User: My target is a YdhG-like domain-containing protein: MSAYDQWLAEVPSELKRQKLTEILQWIQRSYPDLTVEIKWKQPMFIDPEGHFIIAFSYSKPNILVAPEGYLIEQFSEKIIAAGYSHGKKLMRIGDNQAVDYDLLSDFIETNLKVRKGTVGFWHKS

My starting design is a 64-residue minibinder: SPSSRRDREIIEILERLQRALEAELDEVIGEEPDNEAEEDYMFDIIWALMKIESMIDELEEELA

Predicted structure:
Amino acid sequence: MSAYDQWLAEVPSELKRQKLTEILQWIQRSYPDLTVEIKWKQPMFIDPEGHFIIAFSYSKPNILVAPEGYLIEQFSEKIIAAGYSHGKKLMRIGDNQAVDYDLLSDFIETNLKVRKGTVGFWHKS
Amino acid sequence: SPSSRRDREIIEILERLQRALEAELDEVIGEEPDNEAEEDYMFDIIWALMKIESMIDELEEELA
Repeated sequence: MSAYDQWLAEVPSELKRQKLTEILQWIQRSYPDLTVEIKWKQPMFIDPEGHFIIAFSYSKPNILVAPEGYLIEQFSEKIIAAGYSHGKKLMRIGDNQAVDYDLLSDFIETNLKVRKGTVGFWHKS
Repeated sequence: SPSSRRDREIIEILERLQRALEAELDEVIGEEPDNEAEEDYMFDIIWALMKIESMIDELEEELA
């Protein structure tokens, strides 16, 4: 039983629910030291030092990925090259788009590297 | 002290704003954003909540 099981059950679209389930489980397998909790109705992954790493949500047309704004800015060209749009604080994966797991790894691993040894839940940018 | 009273008053104001934004977020999520503007608005609320939480934590640490 994972912390996000109830959250996933509430996702209205079966397709979106399946894609989100695969993403969240992939993160837990790939980064087993991260913990997950639901905060502000989002699954949030947190590192062993207590830093926010990445969070997920959804909208009617999209899965929404929130890795922190400085990572959106840093990886803007790679996000666009993957075929995704983004705002200042989020990246959008459309329901008909494949999930780019290399890009998710870039977000997670860069945040882990940048945040190592720092203080605070959020990145100061 | 006057400084401690001011900090507690600020915390109370921030907590009221926090509750209002949490209620707005619940409404926005319940209606499920349908376009980029609505998605961005939802994340603006989340970001505001994040900043409010950080401010409350800092003020409470000063009072402790």

How does it sit on the target?

Advisor: It uses two helices and the loop between them. On helix 1, L25 touches target W40, while D26 and I29 meet target K41. The loop runs alongside target K60. On helix 2, E39 and D40 form salt bridges with target R92, F43 lies against the target's strands, and I46, L49 and M50 gather around target W40. All structures and binding outcomes here are computed predictions, and none has been measured.

User: Binder I46 touches target W40, and M50 touches target W40 and W122. Do I46→V and M50→T improve recognition?

Advisor: Yes, predicted recognition improves, and this candidate becomes the baseline. V46 rests against target Q42, while T50 touches target F121 and hydrogen-bonds to W122. Helix 1 also gains contact with target W40. Smaller side chains may allow closer seating, though neither edit is isolated.

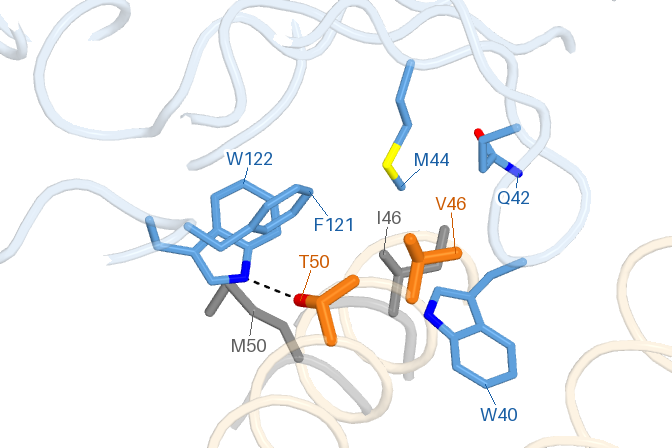
I46→V and M50→T near target W40, Q42, F121 and W122, with old side chains gray, new ones orange and target residues blue. These views use one predicted model apiece and draw its polar contacts as dashes; the text counts only contacts that most of the models share.

User: Binder L25 touches target W40, I29 touches target K41, and M42 grazes the strands. Is the candidate with L25→E, I29→E and M42→L tighter or looser?

Advisor: Much looser, as modelled. Both glutamates form salt bridges with target K41, and L42 has no lasting contact. The added charge pairs may be poor substitutes for hydrophobic packing.

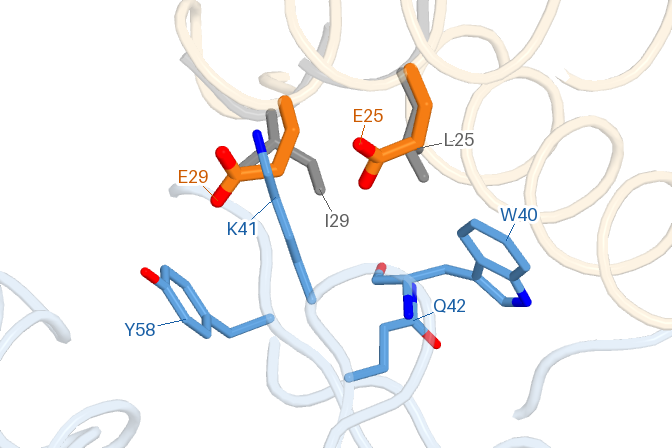
L25→E and I29→E beside target W40 and K41.

User: Binder E22 and L49 touch target W40, and W47 meets target K89 and W122. What is the effect of E22→K, W47→Y and L49→G?

Advisor: Positive, in the prediction, so all three join the baseline. K22 and Y47 keep the same partners. G49 only brushes target W40, but binder L21 and V46 now reach it. Removing the leucine may make room for that bulky ring.

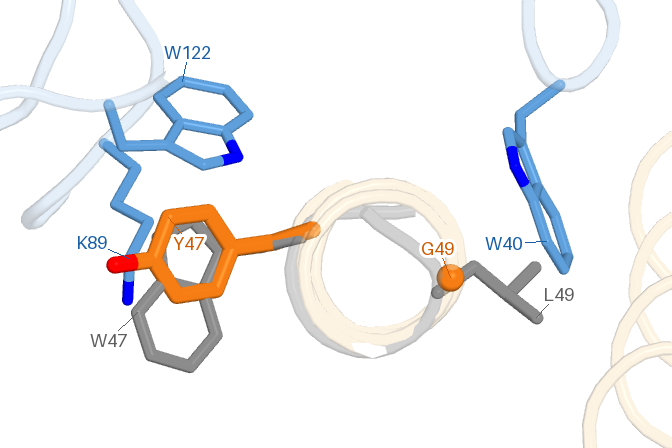
W47→Y and L49→G with target W40, K89 and W122.

User: Binder Q18 touches target W40, Y47 meets target K89 and W122, and E53 bonds to target K39 and W40. Plainly, do Q18→R, Y47→F and E53→D help or harm?

Advisor: They help predicted binding and are carried into the baseline. R18 and F47 keep the same partners. The shorter D53 retains its hydrogen bond to target W40 but loses its packing there and the salt bridge to target K39. These contacts do not explain the gain.

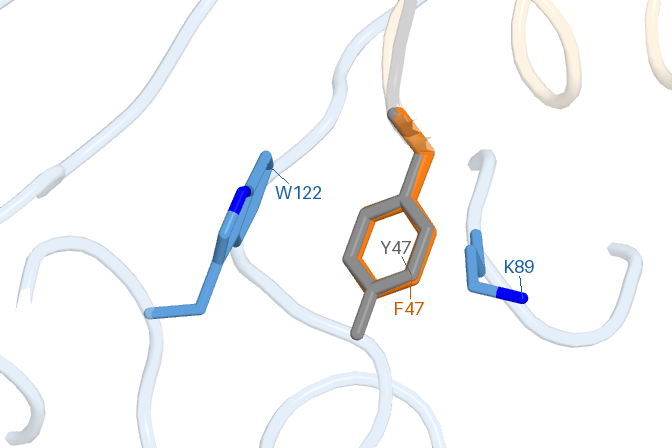
Y47→F beside target K89 and W122.

User: Binder E36 touches target R92, E39 bonds to target S59, N62 and R92, and I45 grazes target W40. I'm considering ordering E36→A, E39→Y and I45→H together. Is binding better or worse?

Advisor: It is predicted to be far worse. No reliable bound arrangement emerges, so the new contacts are unknown. One plausible cause is that tyrosine cannot replace the charged, hydrogen-bonding carboxylate of E39.

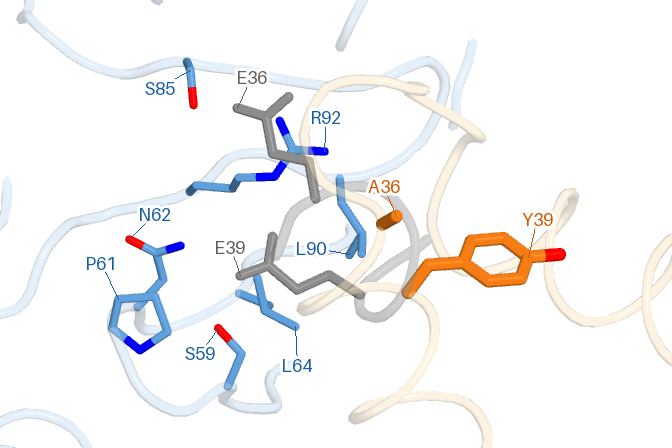
E36→A and E39→Y near target S59, N62 and R92.

User: Binder K51 lies against target W122, and D53 hydrogen-bonds to target W40. With K51→Y and D53→L, does it hold on as well?

Advisor: No, its computed hold is far weaker. Y51 scarcely reaches target W122. L53 touches target W40 without the hydrogen bond, and binder R18 and L21 lose that ring. The aspartate may help orient it.

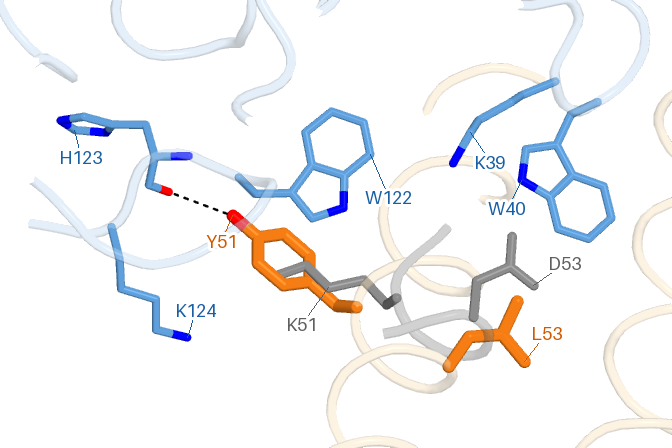
K51→Y and D53→L near target W40, W122 and K124.

User: Binder R18 touches target W40, and P33 shares a backbone hydrogen bond with target K60. Do R18→L and P33→K improve recognition?

Advisor: No, predicted recognition worsens sharply. K33 keeps the backbone bond and touches target S59, but L18 and L21 fall short of target W40, and D34 loses its salt bridge to target K60. Poorer seating of helix 1 may contribute.

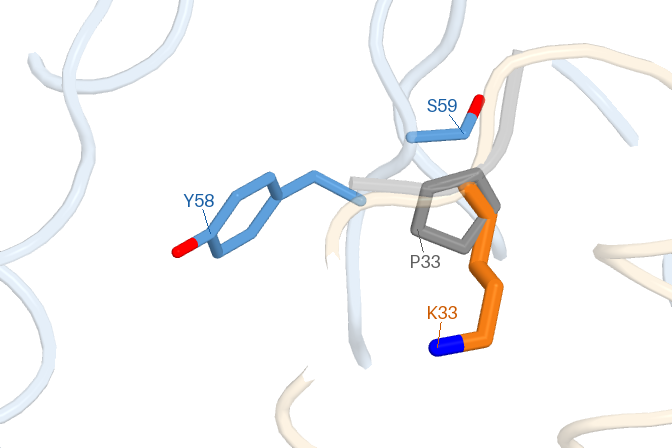
P33→K beside target Y58 and S59.

User: Binder E39 bonds to target S59, N62 and R92, while F43 touches target A66, K89, L90 and W122. Is binding tighter or looser with E39→V and F43→Y?

Advisor: Far looser, by prediction. V39 touches only target L64, Y43 keeps only target A66 and L90, and D40 loses its salt bridge to target R92. Valine cannot serve this polar patch, which likely matters, though the tyrosine may cost something too.

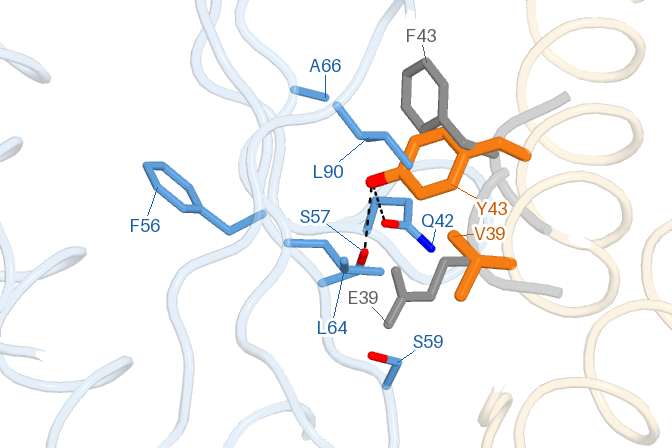
E39→V and F43→Y among target S59, L64, A66 and L90.

User: Binder D34 pairs with target K60, E39 holds that polar patch, and V46 touches target W40 and Q42. What is the effect of D34→Q, E39→S and V46→T?

Advisor: Strongly negative for modelled binding. Q34 touches target K60 without a salt bridge, S39 reaches only target L64, and T46 adds a hydrogen bond to target Q42. Serine is polar, but probably lacks the length and charge needed at 39.

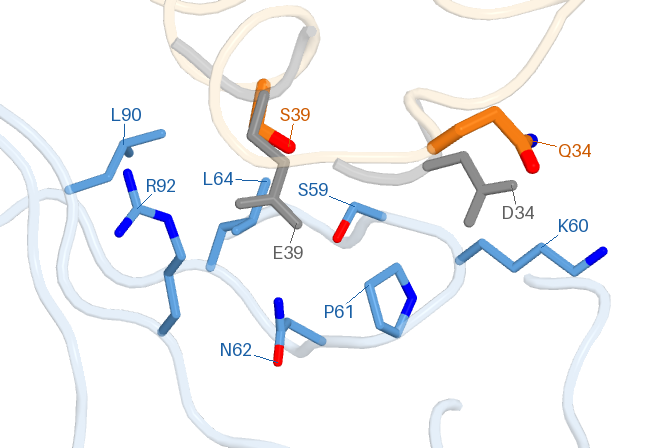
D34→Q and E39→S near target S59, K60, N62 and R92.

User: Binder E31 grazes target K60, F47 meets target K89 and W122, and S54 grazes target F121. Do E31→K, F47→H and S54→K help or harm?

Advisor: Neither, really. Predicted binding is about the same, so the baseline stays. K31 remains peripheral, H47 hydrogen-bonds to target K89 and still touches W122, and K54 reaches target F121. These positions appear tolerant.

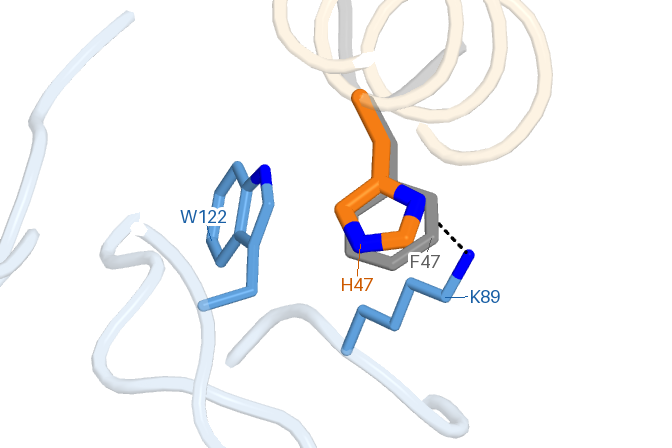
F47→H beside target K89 and W122.

User: Binder M42 skims the strands, and V46 touches target W40 and Q42. If I order M42→L with V46→Y, should I expect better or worse binding?

Advisor: Expect far worse. L42 remains marginal, while Y46 spreads across target W40, Q42, M44 and A55. Binder T50 loses target M44 and F121, suggesting that the large ring gains its contacts by displacing a neighbour.

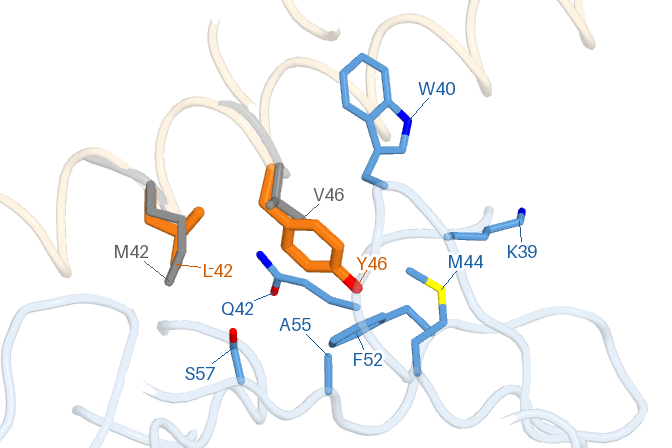
M42→L and V46→Y among target W40, Q42, M44 and A55.

User: Binder D34 and D40 pair with target K60 and R92 respectively, and F47 meets target K89 and W122. Does the hold survive D34→M, D40→L and F47→L?

Advisor: It is predicted to weaken greatly. M34 touches target S59, L40 touches target L90, and L47 keeps its partners. Both salt bridges and the backbone bond to target K60 disappear, so hydrophobic replacements probably suit this basic surface poorly.

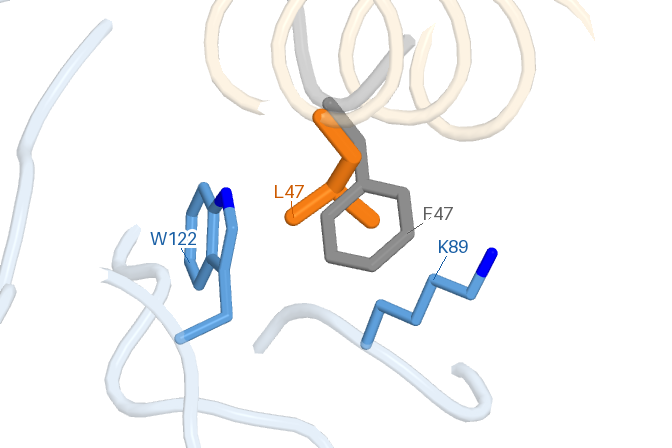
F47→L beside target K89 and W122.

User: Binder L25 touches target W40 and K41, V46 touches target W40 and Q42, and F47 meets target K89 and W122. Do L25→F, V46→I and F47→W improve recognition?

Advisor: No, computed recognition is far worse. All three keep their partners, so the contacts offer no clear explanation. Each side chain grows, making crowding a possibility.

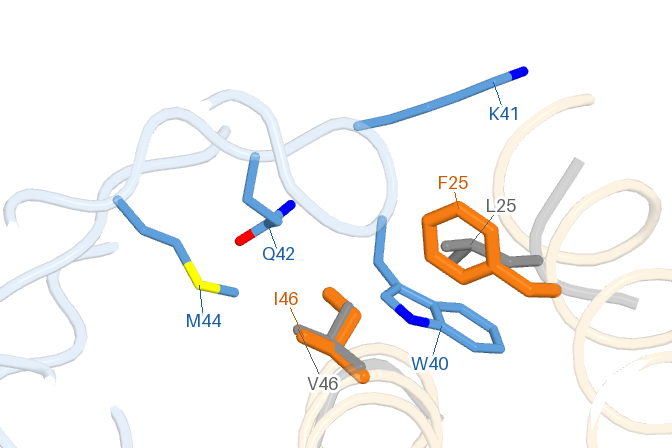
L25→F and V46→I near target W40, K41 and Q42.

User: Binder D34 pairs with target K60, G49 brushes target W40, and T50 meets target M44, F121 and W122. Do D34→Q, G49→Y and T50→L make a tighter or looser binder?

Advisor: A much looser one, in the prediction. Q34 loses the salt bridge, and L50 loses target F121 and the hydrogen bond to W122. Y49 and L50 press on target W40 while R18 and L21 lose it, so the added bulk may shut helix 1 out.

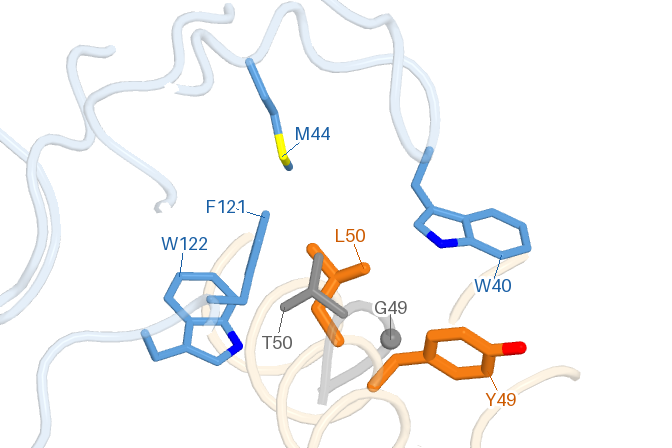
G49→Y and T50→L among target W40, M44, F121 and W122.

User: Binder P33 bonds to the backbone of target K60, F47 meets target K89 and W122, and S54 grazes target F121. What do P33→M, F47→M and S54→G do?

Advisor: Neutral is the prediction, and the baseline stays. M33 keeps the backbone bond, which needs no particular side chain, M47 keeps its partners, and G54 makes no lasting contact. D34 loses its salt bridge to target K60, suggesting that pairing is dispensable.

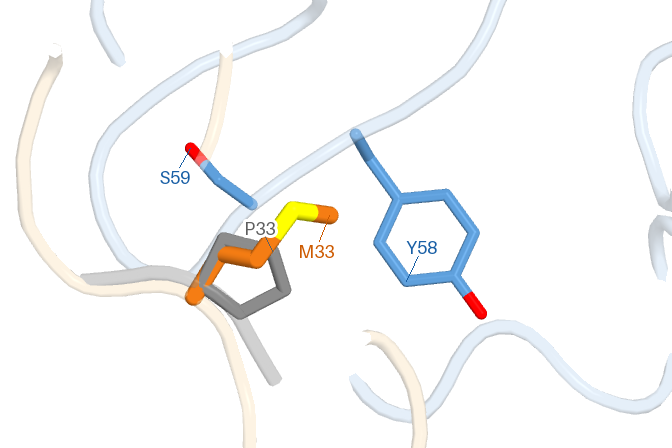
P33→M beside target Y58 and S59.

User: Binder D26 forms a salt bridge with target K41, as D40 does with target R92. Do D26→E and D40→W help or harm?

Advisor: They harm predicted binding. E26 keeps its bridge, but the binder's new tryptophan loses target R92 and only skims L90. The missing charge at 40 is the likelier cause.

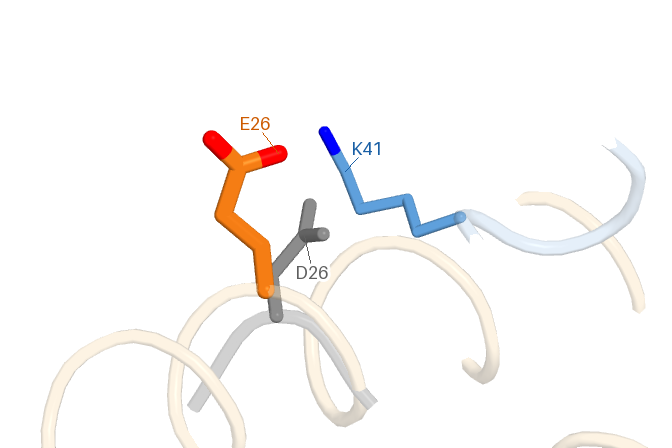
D26→E beside target K41.

User: Binder E32 touches target K60, F43 meets target A66, K89, L90 and W122, and G49 brushes target W40. Before I order it, is the candidate with E32→Q, F43→Y and G49→P better or worse?

Advisor: Far worse in predicted binding. Q32 keeps its contact, Y43 hydrogen-bonds to target Q42 and S57, and P49 touches target W40 and W122. However, T50 loses target M44, F121 and its hydrogen bond to W122. Proline may distort helix 2, or the tyrosine may shift it.

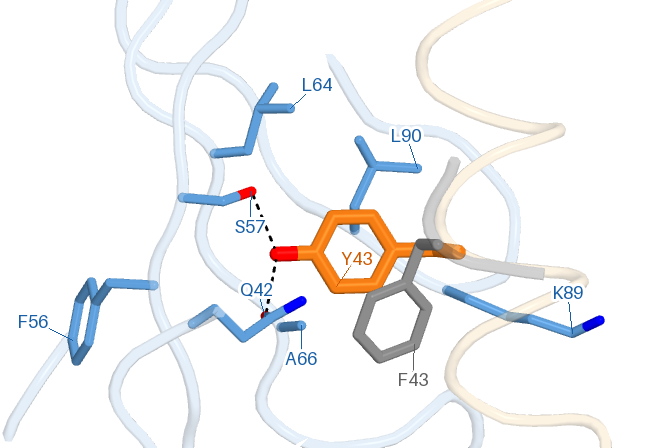
F43→Y among target Q42, S57, A66 and L90.

User: Binder R18 and L21 touch target W40, and M42 skims the strands. Does it hold as well with R18→L, L21→N and M42→F?

Advisor: No, the modelled hold is much weaker. F42 reaches target Q42 and S57, but L18 and N21 have no stable partners, and D26 loses its salt bridge to target K41. The new packing apparently cannot offset the disturbance to helix 1.

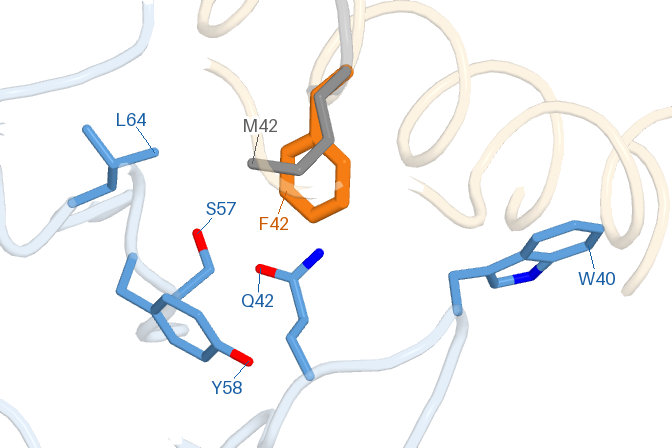
M42→F near target Q42, S57, Y58 and L64.

User: Binder I29 touches target K41, and F47 meets target K89 and W122. Do I29→V and F47→R improve recognition?

Advisor: No, predicted recognition is essentially unchanged, and the baseline stays. Both keep their partners. R47 brings a positive charge near target K89, but its long side chain may compensate by lying against target W122.

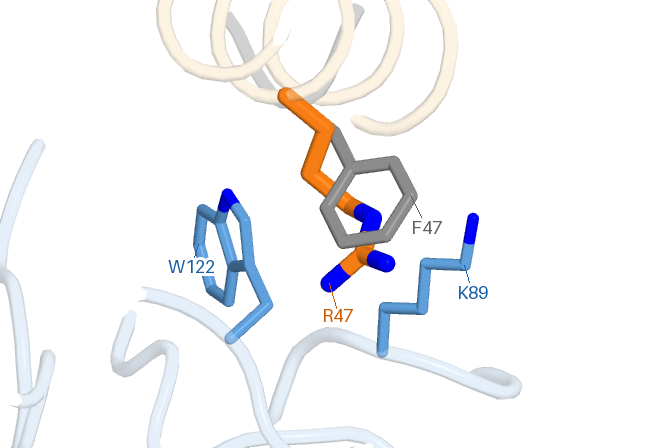
F47→R beside target K89 and W122.

User: Which design is best overall?

Advisor: The baseline carrying Q18→R, E22→K, I46→V, W47→F, L49→G, M50→T and E53→D. It has a confidently modelled interface and is predicted to bind far better than the start.

Its sequence is: SPSSRRDREIIEILERLRRALKAELDEVIGEEPDNEAEEDYMFDIVFAGTKIDSMIDELEEELA

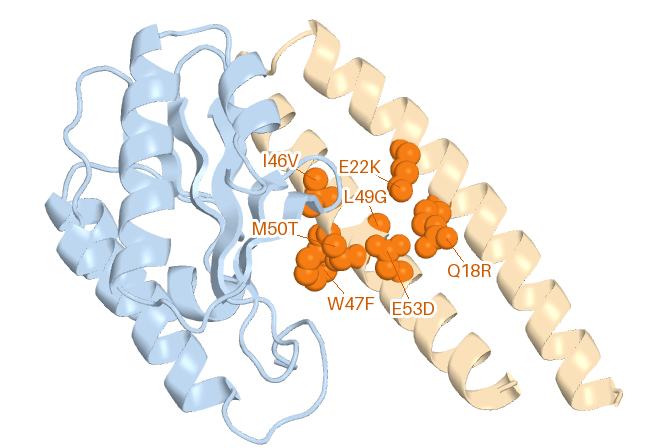
The final complex, with the target pale blue, the binder pale orange and side chains that differ from the start as orange spheres.

User: What does this target want from a binder?

Advisor: The edits come in groups, so preferences at single positions are inferences. The predictions favor a cradle for target W40, lined by binder R18, L21, K22 and L25, with a compact V46, a glycine at 49 to leave room, and a hydrogen bond from D53. At target W122, they favor the small, hydrogen-bonding T50, with F43 and K51 packing nearby.

They also favor acids facing the target's basic residues. Binder E39 stands out, reaching target S59, N62 and R92, and every candidate that replaces it fares far worse. D40 also pairs with target R92, and D26 with target K41.

Binder positions 31, 33, 47 and 54 tolerate some variety, and 29 accepts valine. The predictions argue against extra bulk at 25, 46, 49 and 50, tyrosine at 43, proline at 49, and removing the acids at 39, 40 or 53. New contacts seem to offer little when they unsettle the fit around the target's W40 and W122.